Mutating a minibinder against 2-C-methyl-D-erythritol 4-phosphate cytidylyltransferase

The target was 2-C-methyl-D-erythritol 4-phosphate cytidylyltransferase from Mannheimia succiniciproducens.

Target sequence: MTRHSRPIIAVVPAAGVGSRMQADKPKQYLTLLGKTLLEHTLEVLLSYTPIQQIILAVAENDPYLDQLDVIRQPKIKIVQGGRDRAGSVFNGLKAITQPHAWVMVHDAARPCLTHEDLDKLLQIEDDNGGILAIPAVDTIKRASAEKQIIQTEDRSQLWQAQTPQFFRADLLYRALQQAFEHGLAVTDEASAMEFAGFRPHLVAGRSDNLKVTRPEDLKLAEFYLSRK

Starting binder: DDEQDADLNRLLLSNVARLAKEVGDMPLYRRAKAEAPKILKAEGADAQLRYLFRQLQKLRKQLQ

Modelled complex:
């Protein structure tokens, strides 16, 4: 089966509370330019024709979701999230019914994603899959538990991971399952595939695909969205 | 689905073979190449998956 005939499903983990934002509500529900971060993010995925379905994983008693008209779109399916991000992704994967599907796992707090970057991911041809990422720009320091510098790392081969992360759904599902059974810390989808011996591709993404994690990121995201 | 699980196990076995060669564990490399039909047929896909995943963690630790 060719990549052009493979079903492509998005999974959006959105069950987190976003504690680094220091806000009264989860960060994906904070607004900019008249819409929540989650709405901006979902609209990018909804407008990308190759994506057949979007599975949104949310907290069990989420009081904000039903206020959003966007979730009534036929492509969006809601599932309950897990105890953490990896669990939410896993629950999203369980809801995929299409055989031979590939999944794009994308952060709810990355509203500035472009179709240009999505097109790059679709060029991935092998079972290693891949992720959007950017080369490390700043000098990287390894710290002690006391927040003192141990050493400066050689950043020439270091990349900062972004999302989406693009994998065969069946491979990612089993890689996550095995990582959980072995008590391995999964920080992103690529790390689970790495534990399974795959070598995910690094696909150079745009630097404006930021994850909104701190209050100051809202102004930057607003700037990038206003220029689209 | 048993067919997708068998396909997954074949890919993991290929990863085991590749990593074994990289670390210089030639007995494991030869075993991974020679036993593919046996591993894919015996004991059910879940048991095979766990075995292959365990080998992958051992090999990845050697590469660190």
């Amino acid at each position: 089966m060719t990549r052009h005939s493979r079903p492509i499903i998005a999974v959006v983990p959105a069950a987190g509370v976003g504690s680094r934002m220091q806000a009264d509500k989860p960060k994906q529900y904070l607004t900019l330019l008249g819409k929540t971060l989650l709405e901006h993010t979902l609209e990018v995925l909804l407008s990308y024709t190759p994506i057949q379905q979007i599975i949104l994983a949310v907290a069990e008693n989420d009081p904000y979701l039903d206020q959003l008209d966007v979730i009534r779109q036929p492509k969006i399916k809601i599932v309950q999230g897990g105890r953490d991000r990896a669990g939410s992704v896993f629950n999203g994967l369980k809801a995929i019914t299409q055989p031979h599907a590939w999944v794009m796992v994308h952060d709810a707090a990355r509203p500035c994603l472009t179709h240009e970057d999505l097109d790059k991911l679709l060029q991935i041809e092998d079972d290693n899959g891949g992720i959007l990422a950017i080369p490390a720009v700043d000098t990287i320091k390894r710290a002690s538990a006391e927040k003192q510098i141990i050493q400066t790392e050689d950043r020439s081969q270091l990349w900062q991971a972004q999302t989406p992360q693009f994998f065969r759904a069946d491979l990612l599902y089993r890689a996550l399952q095995q990582a959980f059974e072995h008590g391995l810390a999964v920080t992103d989808e690529a790390s689970a595939m790495e534990f399974a011996g795959f070598r995910p591709h690094l696909v150079a993404g745009r630097s404006d695909n930021l994850k909104v994690t701190r209050p100051e990121d809202l102004k930057l995201a607003e700037f990038y969205l206003s220029r689209k | 689905d048993d067919e997708q699980d068998a396909d997954l196990n074949r890919l993991l076995l290929s990863n085991v073979a590749r990593l074994a060669k990289e670390v210089g564990d030639m007995p494991l490399y030869r075993r991974a190449k020679a036993e593919a039909p046996k591993i894919l047929k015996a004991e059910g896909a879940d048991a095979q998956l766990r075995y292959l995943f365990r080998q992958l963690q051992k090999l990845r630790k050697q590469l660190q």

Nothing here was measured in a lab: the structures and the effects of the mutations are all computed predictions.

1. The first trial was N15F, in the binder's first helix, where Asn15 hydrogen-bonded to the backbone of target Ala196 and lay against Gly197. The variant was predicted to bind far more weakly than the starting design, which remained the current lead. It could not be placed reliably on the target. Phenylalanine cannot make that hydrogen bond, and its ring was probably too bulky to sit so near the target's main chain.

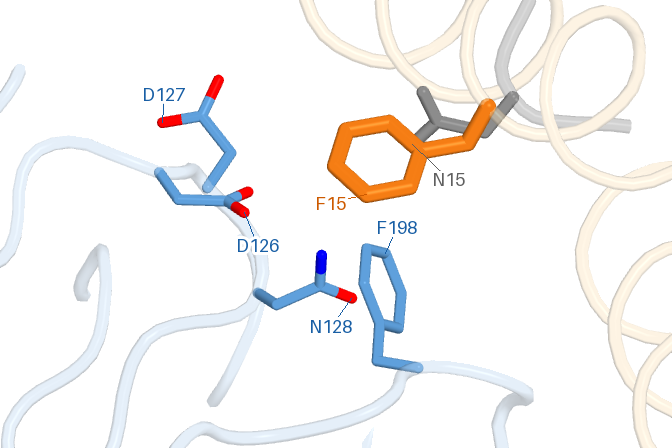
N15F near target Asp127 and Phe198, with the previous binder laid onto the new pose, the old side chain in gray, the new one in orange and target residues in blue. In every panel, a dashed line is a polar contact in that particular model; only those that persist from model to model count as bonds in the text.

2. N15K replaced the same asparagine, with its hydrogen bond to target Ala196, by a long, positively charged residue. Computed binding went down sharply, the pose was again uncertain, and the mutation was dropped. Since an aromatic and a charged residue both failed, the site seemed to need the short reach and hydrogen-bonding geometry of asparagine.

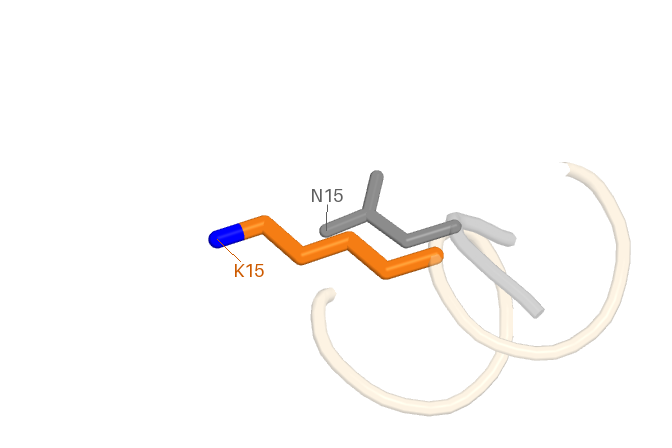
N15K, with the previous binder laid onto the new pose and no target residue near enough to draw.

3. L19Y/F53Y/L56W enlarged three binder residues. Leu19, in the first helix, only grazed target Arg199. In the third helix, Leu56 touched target Ala196, and Phe53 nestled among target Gln178, Ala179, His182, Leu184, Phe195 and Ala196. The result was a large predicted loss, so the starting design stayed. No dependable pose emerged. The extra bulk may have crowded a close-fitting surface, but the blame could not be assigned to any one mutation.

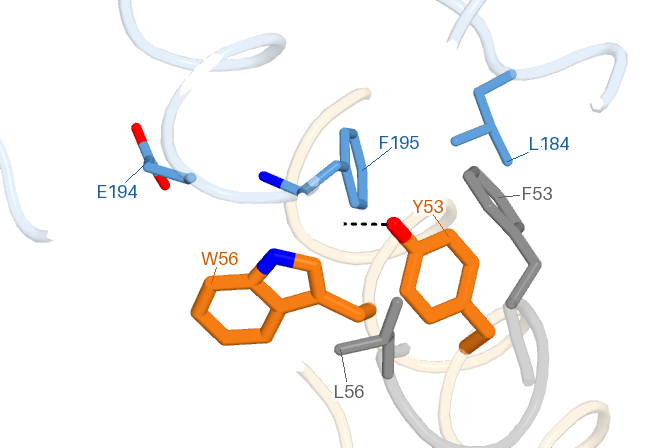
F53Y and L56W near target Leu184, Glu194 and Phe195, with the previous binder laid onto the new pose.

4. L8F changed a first-helix leucine that rested on Leu171 and Arg174, in a helix of the target. This design was predicted to bind more tightly and became the current lead. Phe8 kept those neighbors and also reached target Ala175, Gln178 and Ala196. The broader ring probably covered nonpolar surface that leucine had left open, including the carbon stems of the arginine and glutamine.

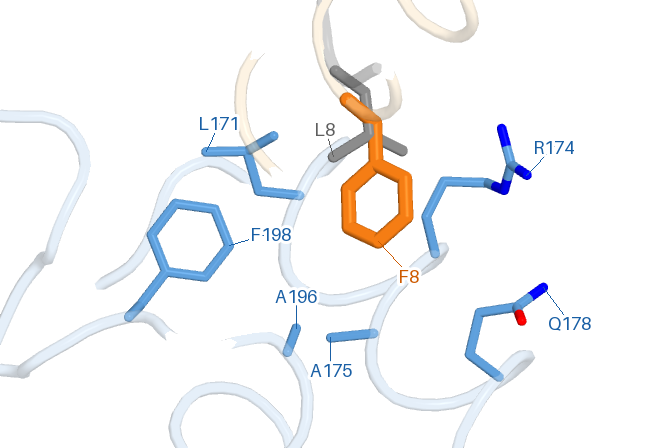
L8F among target Leu171, Arg174, Ala175, Gln178, Ala196 and Phe198.

5. L56V shortened a third-helix residue that, in the current lead, touched target Ala196 and Gly197. Computed binding was essentially unchanged, and the mutation was not kept. Val56 still met Ala196 but no longer reached Gly197, which suggested that the glycine contact was worth little.

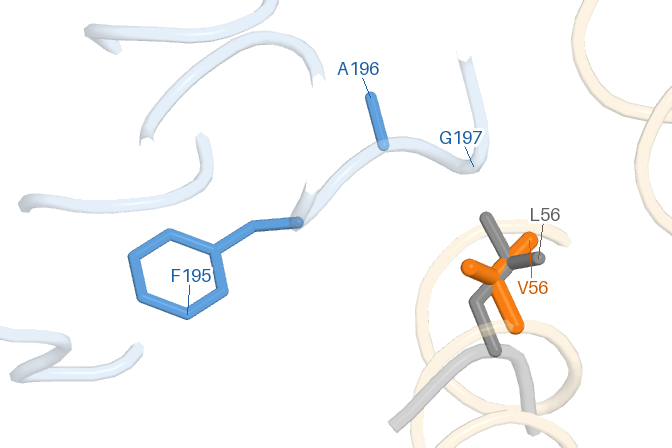
L56V beside target Phe195, Ala196 and Gly197.

6. Q4K put a positive charge near the start of the first helix, where Gln4 leaned on target Asp170. The predicted effect was neutral, leaving the current lead in place. A salt bridge might have been expected, but Lys4 made no lasting contact with the target. Its flexible side chain may have been just as well accommodated in water.

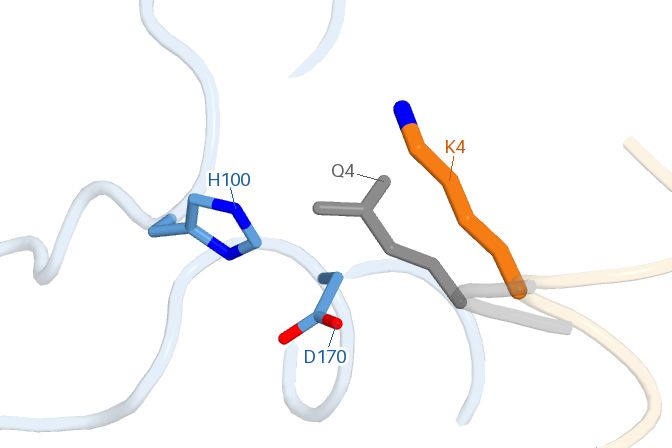
Q4K with target His100 and Asp170.

7. D1S/L56V/L63Q combined the valine with mutations at both ends of the binder. Asp1 had no stable target contact, Leu56 touched target Ala196 and Gly197, and Leu63, late in the third helix, brushed target Arg199. The combination scored above the current lead, and all three were carried forward. Ser1 stayed free, Val56 kept only Ala196, and Gln63 still brushed Arg199, while binder Phe8 picked up target Phe198. L56V alone had made no difference, so the end mutations probably contributed, by themselves or together with it, though the contacts did not show how.

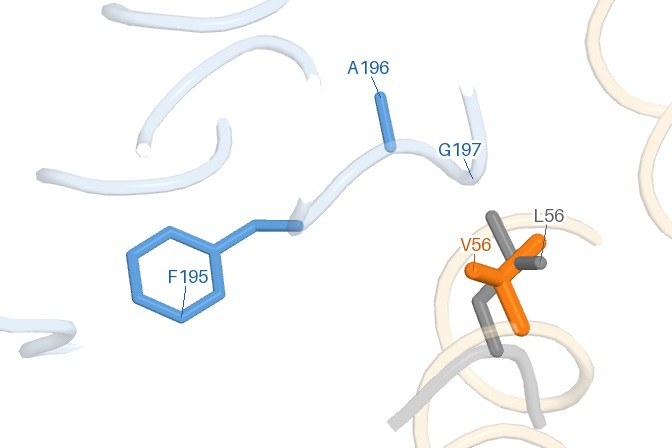
L56V, from D1S/L56V/L63Q, with target Phe195, Ala196 and Gly197.

8. L49A cut back a third-helix leucine that lay against target Gln178. The predicted effect was strongly negative, and the leucine was retained. Ala49 had no persistent target contact, and its surroundings shifted. Binder Phe8 lost target Leu171 and Phe198 while gaining Ala175, and binder Phe53 lost target His182. New salt bridges, from binder Asp46 to target Arg174 and from binder Arg50 to target Glu181, did not compensate. In this background, the cost may have come from disturbed packing around the phenylalanines.

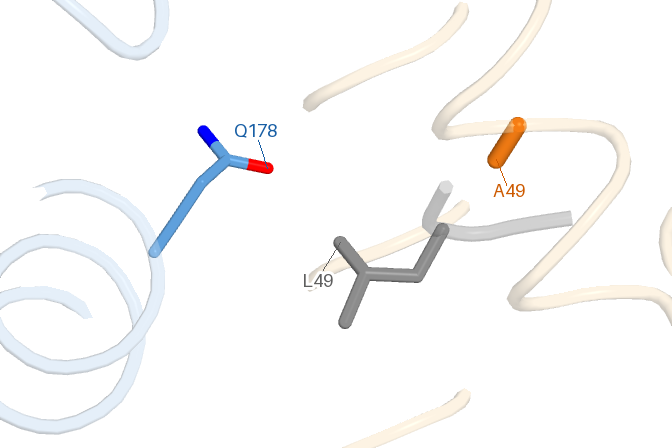
L49A next to target Gln178.

9. Q4E gave binder Gln4, still resting on target Asp170, a negative charge with little change in shape. It scored about level with the current lead and was set aside. Glu4 formed a salt bridge with target Arg174 but also stayed against the like-charged Asp170, so attraction and repulsion may have cancelled. Together with Q4K, this pointed to a tolerant position.

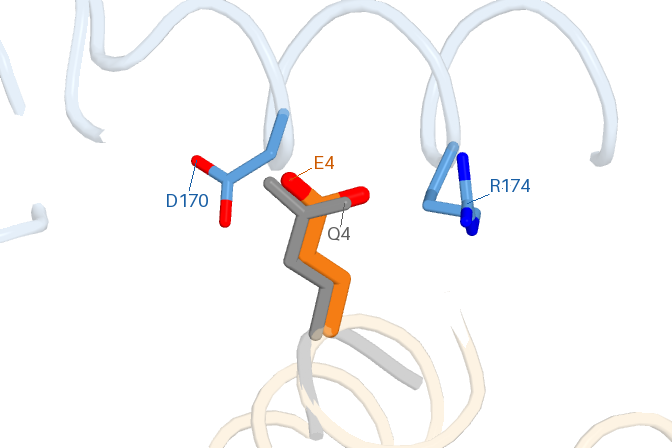
Q4E with target Asp170 and Arg174.

10. F53S put a small polar residue in place of the third-helix ring that contacted target Gln178, His182, Leu184, Phe195 and Ala196. Computed binding went down steeply, and Phe53 stayed. Ser53 only skimmed target Phe195, Ala196 and Gly197. Among other shifts, binder Leu49 lost target Gln178 and binder Val56 lost Ala196, while binder Arg50 gained a salt bridge to target Glu181. The ring probably anchored the third helix in a largely hydrophobic hollow that serine could not fill.

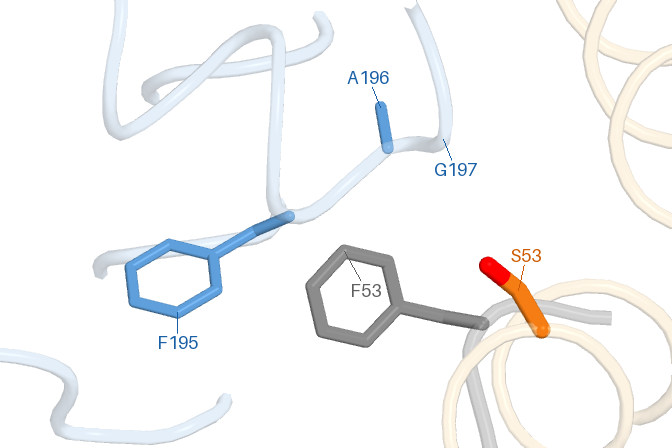
F53S near target Phe195, Ala196 and Gly197, with the previous binder laid onto the new pose.

11. V56I added a carbon to the binder valine sitting on target Ala196. There was no real predicted gain or loss, so valine remained. Ile56 reached Gly197 as well, and binder Leu12 moved from target Ala196 to Phe198, while binder Gln4 and Phe8 lost target Asp170 and Phe198, respectively. Leucine, valine and isoleucine thus looked interchangeable here, perhaps because each covered Ala196.

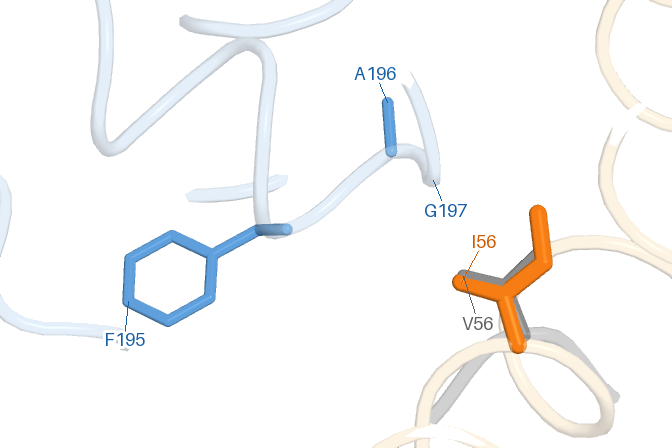
V56I beside target Phe195, Ala196 and Gly197.

12. R60F replaced a third-helix arginine that hydrogen-bonded to the backbone of target Glu194 and lay along Glu194 and Phe195. The variant was predicted to bind much more weakly and was discarded. Phe60 touched the same residues but could not make the hydrogen bond. That bond, possibly helped by a positive charge near the glutamate, seemed to supply something that packing alone could not.

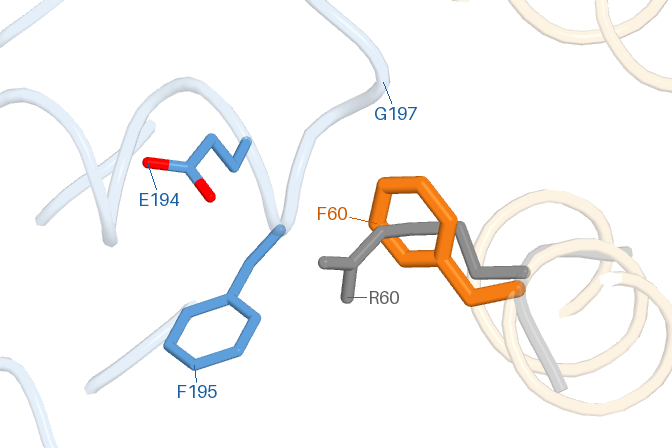
R60F with target Glu194, Phe195 and Gly197.

13. A17R placed a long, charged side chain at a first-helix position where alanine had no regular contact with the target. Computed binding went up, making this the current lead. Arg17 did not engage the target either, although binder Arg50 now lay against target Glu181 and formed a salt bridge with it. The effect was presumably indirect, perhaps through helix stability or overall charge, and the contacts did not settle the cause.

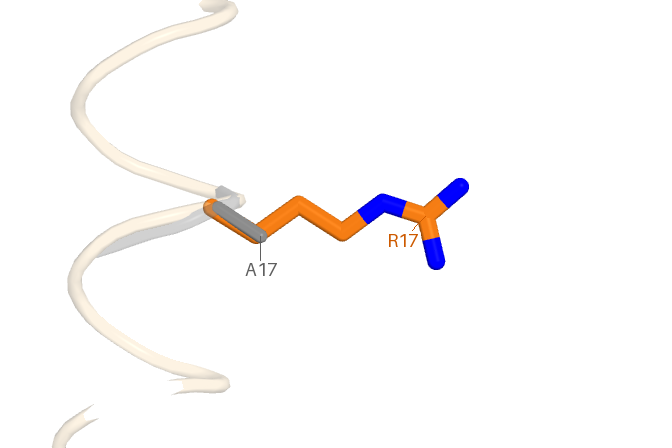
A17R, with no target residue near enough to draw.

14. D5A removed the first-helix carboxylate that formed a salt bridge with target Arg174. Predicted binding held about steady, and the current lead kept Asp5. Ala5 hardly reached Arg174, but the backbone of binder Ser1 now hydrogen-bonded to that arginine. Binder Arg60 also settled against target Glu194, and binder Arg50 lost target Glu181. Either the Asp5 salt bridge contributed little or the new contacts made up for it.

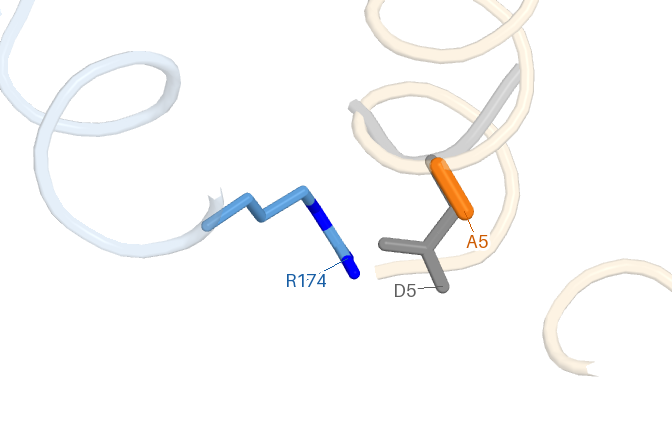
D5A next to target Arg174.

15. L49A was tried again, now in a binder carrying Arg17, with Leu49 still lying against target Gln178. It gave a slight predicted gain and was kept. Ala49 only grazed Gln178, while binder Phe8 gained target Ala175 and Gln178 and lost Phe198. Binder Arg50 lost its salt bridge to target Glu181. Unlike in trial 8, Phe8 held on to target Leu171 and Phe53 to target His182, so the leucine may have been dispensable as long as both rings stayed seated. How Arg17 would bring that about was unclear.

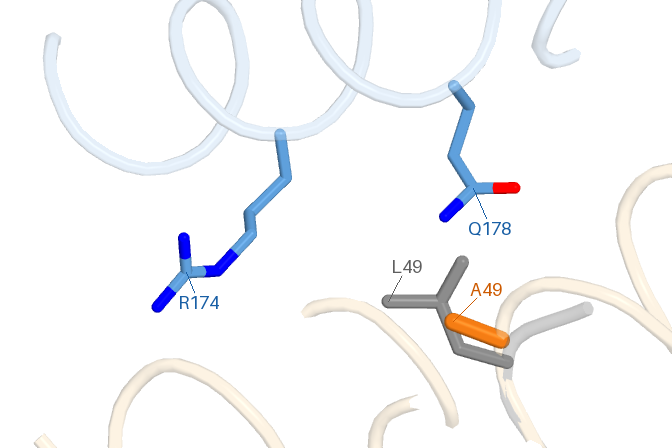
L49A with target Arg174 and Gln178.

The best design overall came from trial 15 and carried D1S/L8F/A17R/L49A/L56V/L63Q. It was predicted to bind far more tightly than the starting binder, and its interface was modelled with confidence.

Final binder: SDEQDADFNRLLLSNVRRLAKEVGDMPLYRRAKAEAPKILKAEGADAQARYLFRQVQKLRKQQQ

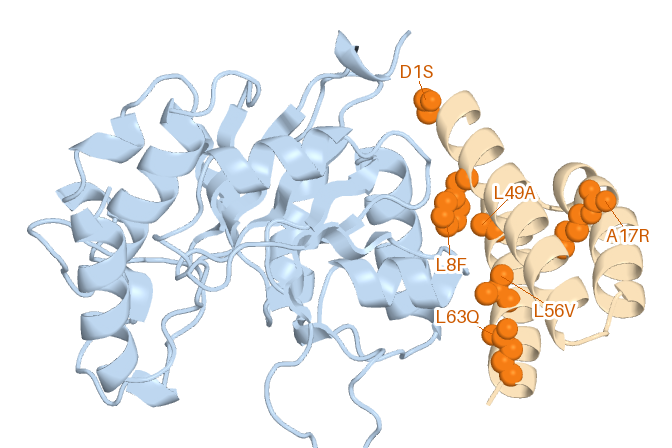
The final complex, with the target in pale blue, the binder in pale orange and the side chains that differ from the start as orange spheres.

Against this target, the predictions favored a binder with two aromatic anchors. Phenylalanine at binder position 8 covered the target helix from Leu171 to Gln178 better than leucine did, and Phe53 fitted among target His182, Leu184 and Phe195. Binder Leu11 and Leu12, which were never varied, added nonpolar contact, and position 56 accepted a medium-sized aliphatic residue over target Ala196.

They also favored side chains that hydrogen-bond to the target backbone from Glu194 to Gly197, notably binder Asn15 and Arg60. Binder Arg18 and Gln57 made similar bonds but went untested, as did the salt bridges from binder Asp7 and Glu22 to target Arg168 and Arg199. Charge at binder positions 4 and 5 mattered little, whereas arginine at 17 helped without any steady contact.

The changes to avoid, by these predictions, were a bulky or long residue at binder position 15, a small polar one at 53, a nonpolar ring at 60, and enlarging 19, 53 and 56 together. Alanine at 49 was very costly without Arg17 and slightly helpful with it, so it would need rechecking in any new background.